Mutations in an antibody Fv modelled against a Roseburia helix-turn-helix protein

The binder covered a surface formed by a helix, the loop following it, and residues nearer the C terminus, mixing hydrophobic side chains with polar and charged ones. The target was an HTH cro/C1-type domain-containing protein from an unclassified Roseburia, possibly one domain of a longer chain. All structures and binding effects described here were predicted, and none was measured in an experiment.

Target sequence: MNIDILFKKEYNAIYKKIFPESENIMSWNLLKRERKMAKTITEKLAIYIADNHLSVTQVARDTAISEDKLQVGAKESLNATEFLELCSYLNVKPEELKKW

Starting Fv: VH: QVQLTESGPGLVAPSQSLSITCTVSGFSLTSFGVHWVRQPPGKGLEWLVVIYVNGNTAYNSALKSRLSISKDNSKSQVFLKMNSLQTDDTAMYYCARRAGMDYWGQGTTLTVSS VL: DIELTQSPATLSVTPGDSVSLSCRASQSVELYLHWYQQKSHESPRLLIKYANMLDSGIPSRFSGSGSGTDFTLSINSVETEDFGMYFCQQSYTRVFTFGGGTKLEIK

Predicted complex (target, then binder):
Amino acid sequence: MNIDILFKKEYNAIYKKIFPESENIMSWNLLKRERKMAKTITEKLAIYIADNHLSVTQVARDTAISEDKLQVGAKESLNATEFLELCSYLNVKPEELKKW
Amino acid sequence: QVQLTESGPGLVAPSQSLSITCTVSGFSLTSFGVHWVRQPPGKGLEWLVVIYVNGNTAYNSALKSRLSISKDNSKSQVFLKMNSLQTDDTAMYYCARRAGMDYWGQGTTLTVSS
Amino acid sequence: DIELTQSPATLSVTPGDSVSLSCRASQSVELYLHWYQQKSHESPRLLIKYANMLDSGIPSRFSGSGSGTDFTLSINSVETEDFGMYFCQQSYTRVFTFGGGTKLEIK
């Protein structure tokens, strides 16, 4: 069984559930294969939280994501589910992050 | 492409009010906060105020009683109002995007003079 | 309010020199410190965000370091287009503040 194929299907299903009207779905293969891309996306969202002067503690509590992934300079990347849930929480479309 | 453009009255008499508008394009006011910063001629930068995506605001402590900020997300416009103008309010007024301000307008000059 | 003190006020250098500009905060701002360049008759330009992150399109000769109260902007091998004013700014507290600036000028 190819675990990457299973995770891709799960990611796409979660993406469509959260963002049903989106035309530009960020590919699971791109997110997973490009560790530099995953780190970049995590950092962009941490900066977004900081830019908007949102409480990291409150965001962590509301999303169940570790504060260590939400702070500027985060050492660990968001996983695919955390990424999509955080975007939904912040009201940010995942495809827009490429333009940031 | 991201752009911010300030527009204002240019010349205003003392004791009157300033109204200036920042019109943005290339991004949504539901995605990023907008700040106002001023610079008197030959002087440094002074942060004035921010309006965040959710409408929350924060103001320069010394100017809070004279400043207000609002926005219209559908028109992509942010509005700055400043009351009781004095000659030392003469400056270039900029709007800028985000907390590390990655895009700035070209600025609009306000001269407060009788 | 957090006071940011920039030093030196003026720095005279020859193109090719490497330089460091200082920004000191009156209390900790953690990593919430940004650096801007401003040339005559232009809007400020973001160089470094969050102490050490190079903004998109900024040459790699620029770098930032520090945390808490002491911050440094470094320019490795100054080029002629680098002359102008440099400002630091903190976004740690609700009320943002700028430093007074450092003028980088040709010797």

Binder residues are marked VH or VL and numbered sequentially along each chain; unmarked residues belong to the target. Each variant was built on and compared with the reference, the best design up to that point, initially the starting Fv.

The first variant combined VH Tyr52 to Ser with VL Tyr50 to Val. VH Tyr52 had lain against Asn52 and His53, while VL Tyr50 had contacted Ile47, Ala50 and Val72 and hydrogen-bonded to Asp51, including its backbone. Predicted affinity fell sharply. No reliable placement emerged, plausibly because two large rings were removed at once, although their effects could not be separated.

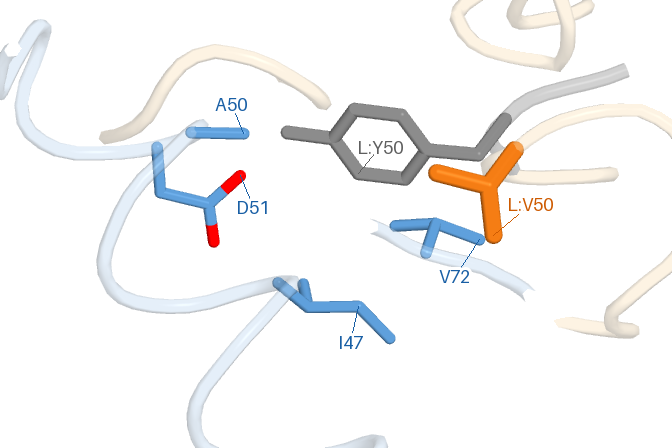
VL Tyr50 to Val near Ile47, Ala50, Asp51 and Val72, with the old side chain gray, the new one orange and target residues blue. These views use one predicted model apiece and draw its polar contacts as dashes; the text goes by what most predictions agree on, which may be fewer bonds.

VL Arg94, which only grazed His53, was changed to Lys. Computed binding went up, and the variant became the reference. Lysine kept the positive charge and the same marginal contact, so the contacts did not explain the gain.

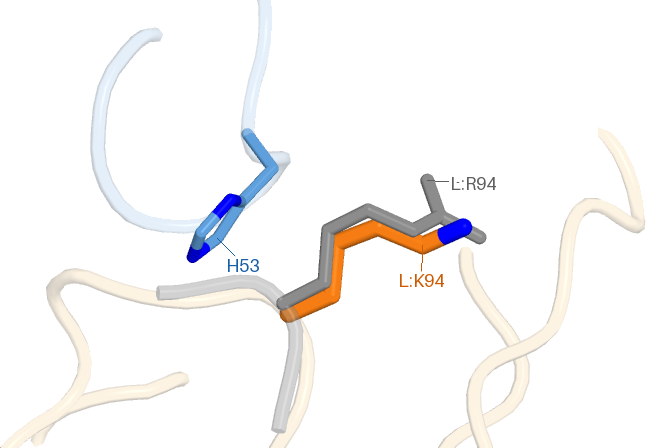
VL Arg94 to Lys beside His53.

VH Ala99 to Lys replaced a small CDR-H3 residue resting on Asp51. The mutation was predicted to impair binding severely. The model could not settle on a complex, suggesting that there was too little room for lysine, even with a charge complementary to the aspartate.

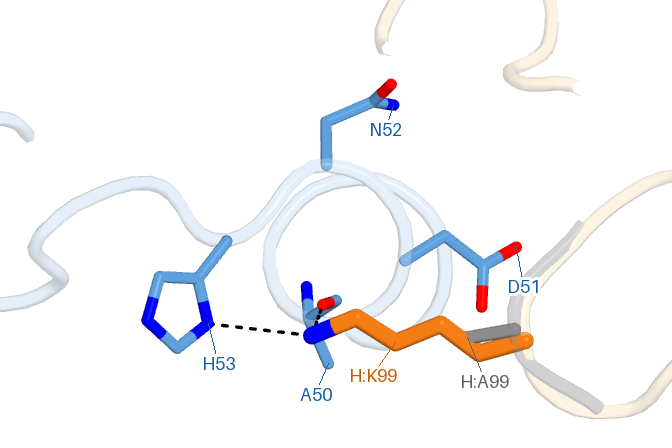
VH Ala99 to Lys with Ala50, Asp51, Asn52 and His53.

VH Phe32 to Ala removed a CDR-H1 ring that sat against Trp100. Predicted affinity was essentially unchanged, and the reference was kept. Alanine made no stable contact, and the salt bridge from VH Arg98 to Asp51 also disappeared, so neither interaction seemed indispensable in this design.

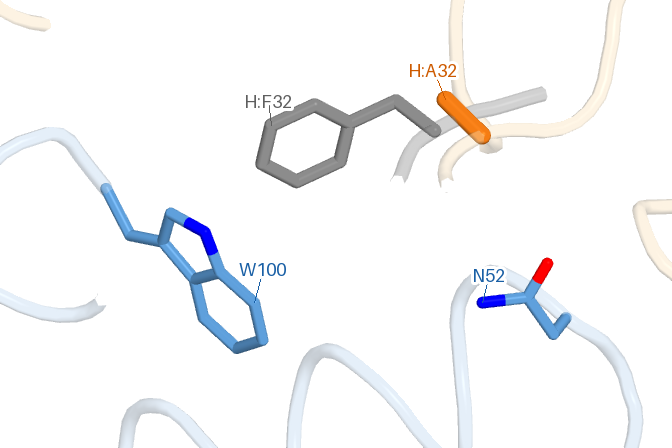
VH Phe32 to Ala with Asn52 and Trp100.

The adjacent VH Ser31, which brushed Tyr48 and Glu96, was mutated to Tyr. This variant was predicted to bind more tightly and was carried forward. The tyrosine reached Val92, Glu96 and Trp100, probably burying a partly hydrophobic patch that serine was too short to cover.

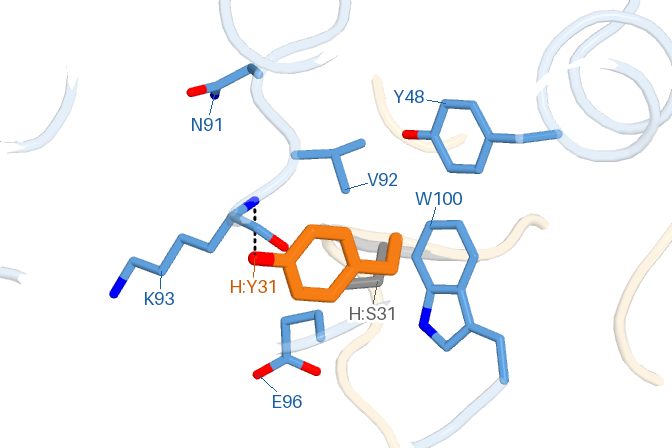
VH Ser31 to Tyr with Tyr48, Val92, Glu96, Trp100 and nearby target residues.

VH Val53 to Phe was paired with VL Tyr50 to Ile. The valine had been in faint contact with Tyr48 and Asn52, and the tyrosine had spanned Ile47, Ala50, Asp51 and Val72. The pair was inferior by the score and was dropped. VH Phe53 met Asn52 and Leu54, and CDR-H1 gained contacts with Tyr48, but VL Ile50 retained only Val72 and VL Met53 lost Glu43. The VL losses may have outweighed the VH gains, though neither mutation was tested alone.

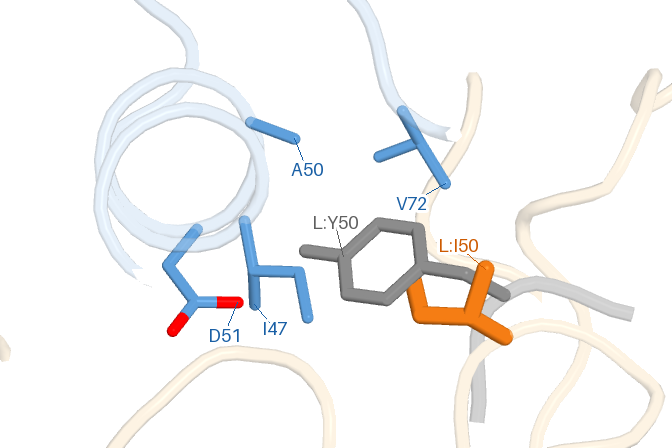
VL Tyr50 to Ile with Ile47, Ala50, Asp51 and Val72.

VL Tyr50 to Phe deleted only the hydroxyl from the residue hydrogen-bonded to Asp51. Computed binding went down. The ring still covered Ile47, Ala50 and Val72, but the hydrogen bonds were gone, implying that the hydroxyl contributed in this reference.

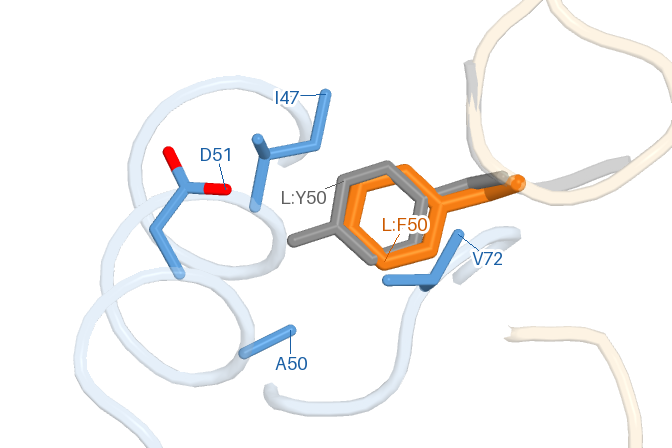
VL Tyr50 to Phe with Ile47, Ala50, Asp51 and Val72.

VL Tyr50 to Val, now made alone, replaced both that hydroxyl and the ring lying across Ile47, Ala50 and Val72. The variant was predicted to bind much more weakly. Valine held Ile47 and Val72 but lost Ala50 and the bonds to Asp51, while VL Tyr32 picked up Val72. The larger penalty than with phenylalanine suggested that the broad aromatic face mattered in its own right.

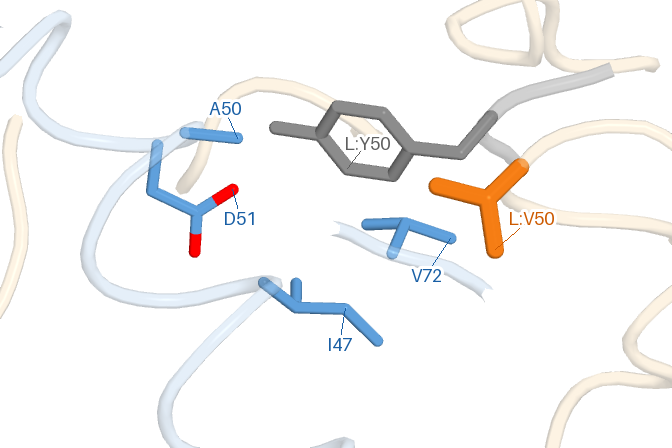
VL Tyr50 to Val with Ile47, Ala50, Asp51 and Val72.

VH Tyr31 to Ser and VH Phe32 to Asn together exchanged two rings, the first touching Val92, Glu96 and Trp100 and the second Trp100. Computed binding stayed about level, and the reference stood. Serine only skimmed Tyr48, asparagine found no lasting partner, and the VH Arg98 salt bridge was lost. The contacts did not account for this tolerance, which tempered the earlier evidence for VH Tyr31.

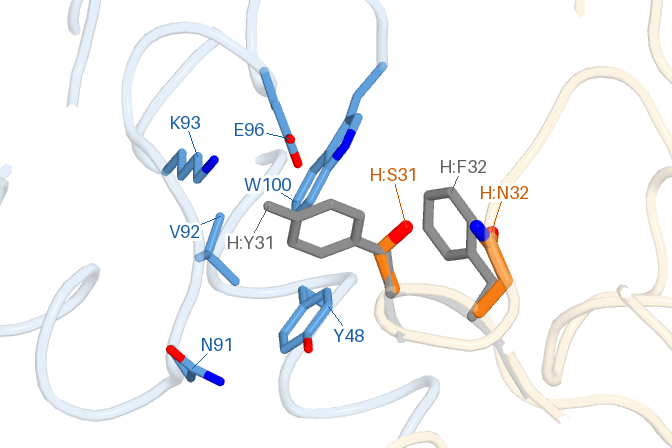
VH Tyr31 to Ser and VH Phe32 to Asn with Tyr48, Val92, Glu96, Trp100 and nearby target residues.

VH Gly33 to Thr was combined with VL Leu31 to Ile; the original residues had made only glancing contact with Asn52 and Val72, respectively. Predicted affinity rose, and both mutations entered the reference. VH Thr33 settled against Asp51 and Asn52, and VL Ile31 against Val72. Backbone hydrogen bonds formed from VH Val53 to Asn52 and from VH Ala99 to Asp51, and VL Lys94 closed on His53. Meanwhile VL Tyr32 left Ala50, and VL Tyr50 stopped hydrogen-bonding to Asp51. A closer fit around the end of the helix was a likely cause, but the gain could not be assigned to either mutation.

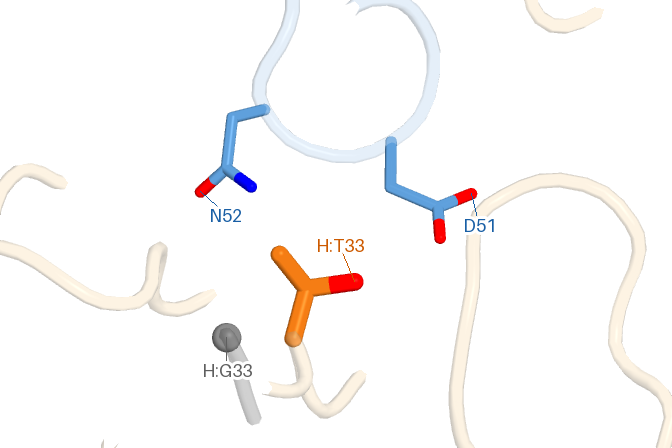
VH Gly33 to Thr with Asp51 and Asn52.

VH Arg98 to Val replaced the side chain that lay against Asp51 and formed the salt bridge. It was predicted to impair binding and was not kept. Valine still touched Asp51 but could not pair with its charge. VH Thr33 gained a hydrogen bond to Asp51 and VL Ser91 one to His53, while VH Thr33 lost Asn52 and VH Val53 its bond to that residue. Because the salt bridge had vanished earlier without evident cost, the disturbance at Asn52 may have shared the blame.

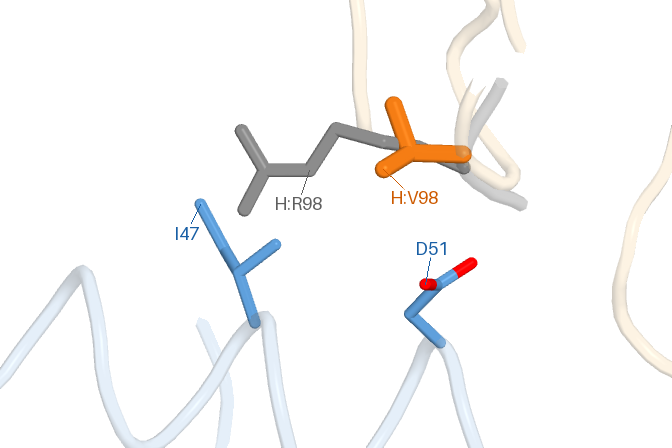
VH Arg98 to Val with Ile47 and Asp51.

VH Thr33 to Lys and VL Tyr50 to Val altered the residues covering Asp51 and Asn52 on one side and Ile47, Ala50 and Val72 on the other. Computed binding went down steeply. No dependable complex was obtained. Lysine might have crowded the site, but the valine substitution had already been very costly alone.

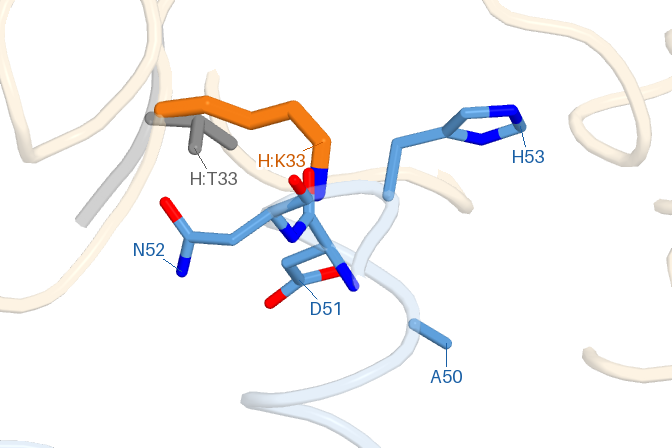
VH Thr33 to Lys, laid onto the earlier design's pose, with Ala50, Asp51, Asn52 and His53.

VH Thr33 to Leu put a larger, nonpolar side chain in place of the one contacting Asp51 and Asn52. The variant was inferior by the score. Leucine touched only Asp51, and both VH Tyr52 and VH Val53 lost Asn52, even as VL Tyr50 recovered its bonds to Asp51 and VL Tyr32 returned to Ala50. The extra bulk probably held CDR-H2 away from Asn52.

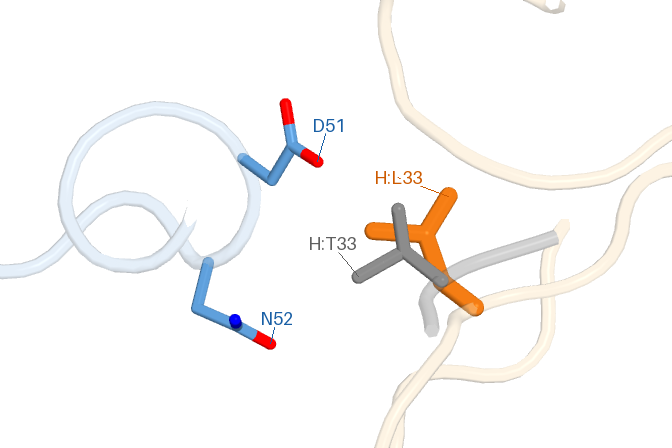
VH Thr33 to Leu with Asp51 and Asn52.

VL Tyr50 to Val was tested singly in the current reference, where the tyrosine covered Ile47, Ala50 and Val72 without bonding to Asp51. Predicted affinity fell markedly. Valine reached only Val72, VH Thr33 lost Asp51 and Asn52, and VH Tyr52 lost His53, despite new contacts from VL Tyr32 and VL Ser91. The ring therefore seemed to support the seating of both chains, even without its hydrogen bonds.

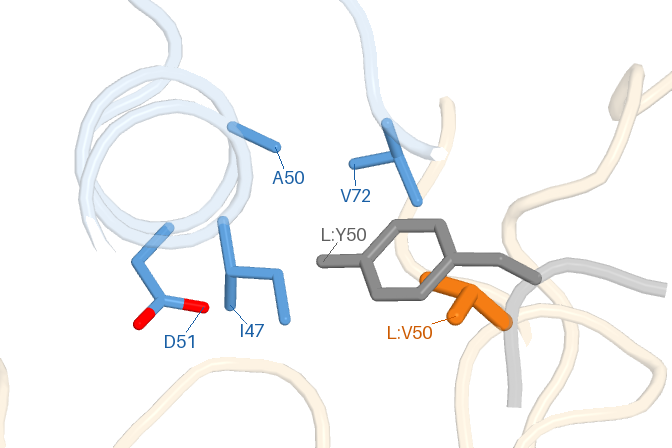
VL Tyr50 to Val with Ile47, Ala50, Asp51 and Val72.

VL Ile31 to Val shortened the side chain resting on Val72 by one carbon. Computed binding scarcely moved, and isoleucine was retained. Valine had no persistent contact, and VH Arg98 no longer packed against Asp51. The Val72 contact at this position thus appeared to add little.

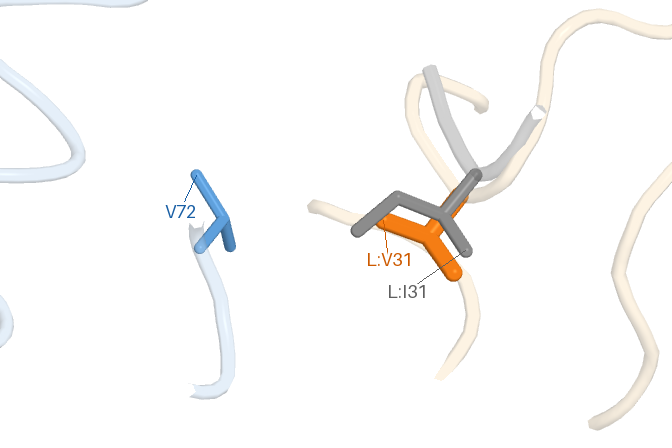
VL Ile31 to Val beside Val72.

VH Tyr31 to Gln substituted a flexible amide for the ring on Val92, Glu96 and Trp100. The variant was predicted to bind far more weakly. Glutamine merely grazed Tyr48, Glu96 and Trp100. VH Thr33 lost Asp51 and Asn52, and VH Val53 its bond to Asn52, while CDR-L3 gained contacts with His53. Since serine had been tolerated in an earlier double variant, this wider shift may have mattered as much as the missing ring.

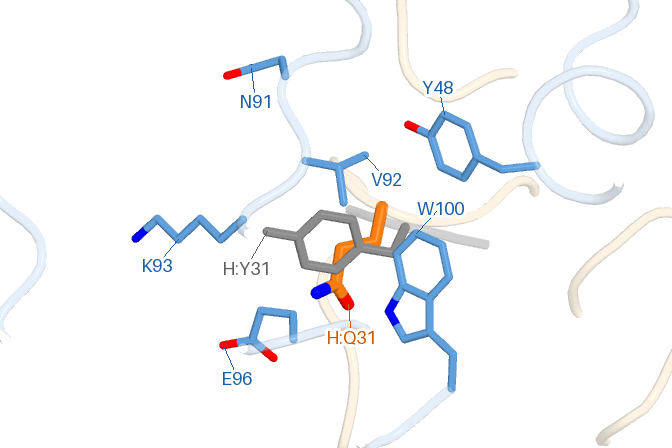
VH Tyr31 to Gln with Tyr48, Val92, Glu96, Trp100 and nearby target residues.

The best design overall carried VH Ser31 to Tyr, VH Gly33 to Thr, VL Leu31 to Ile and VL Arg94 to Lys. It was far superior to the starting Fv by the score, and its interface was modelled with confidence.

Final Fv: VH: QVQLTESGPGLVAPSQSLSITCTVSGFSLTYFTVHWVRQPPGKGLEWLVVIYVNGNTAYNSALKSRLSISKDNSKSQVFLKMNSLQTDDTAMYYCARRAGMDYWGQGTTLTVSS VL: DIELTQSPATLSVTPGDSVSLSCRASQSVEIYLHWYQQKSHESPRLLIKYANMLDSGIPSRFSGSGSGTDFTLSINSVETEDFGMYFCQQSYTKVFTFGGGTKLEIK

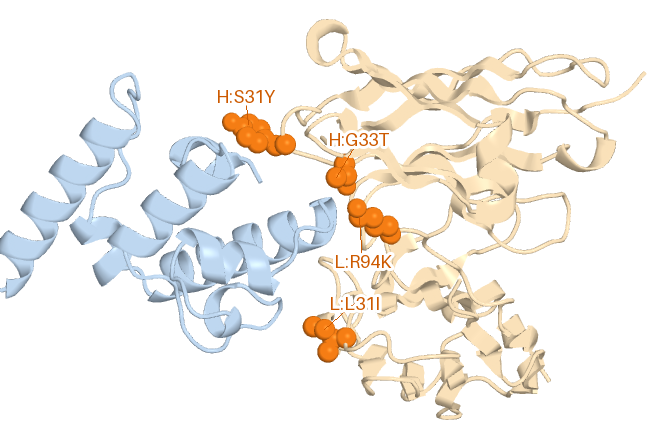
The whole final complex, with the target pale blue, the binder pale orange and side chains that differ from the start as orange spheres.

Taken together, the predictions favored an aromatic ring at VL position 50, preferably tyrosine, across Ile47, Ala50 and Val72. They also favored a close fit around Asp51, Asn52 and His53, provided by a compact threonine at VH 33, a small residue at VH 99 and arginine at VH 98, with VH Tyr52 and VH Val53 alongside. Tyrosine at VH 31 was the preferred cover for Val92, Glu96 and Trp100, though its benefit seemed to depend on context, and lysine was preferred to arginine at VL 94 for no evident structural reason. VH 32 and VL 31 tolerated smaller side chains. The changes to avoid, according to the predictions, were aliphatic residues at VL 50, lysine at VH 99, added bulk at VH 33, valine at VH 98 and glutamine at VH 31.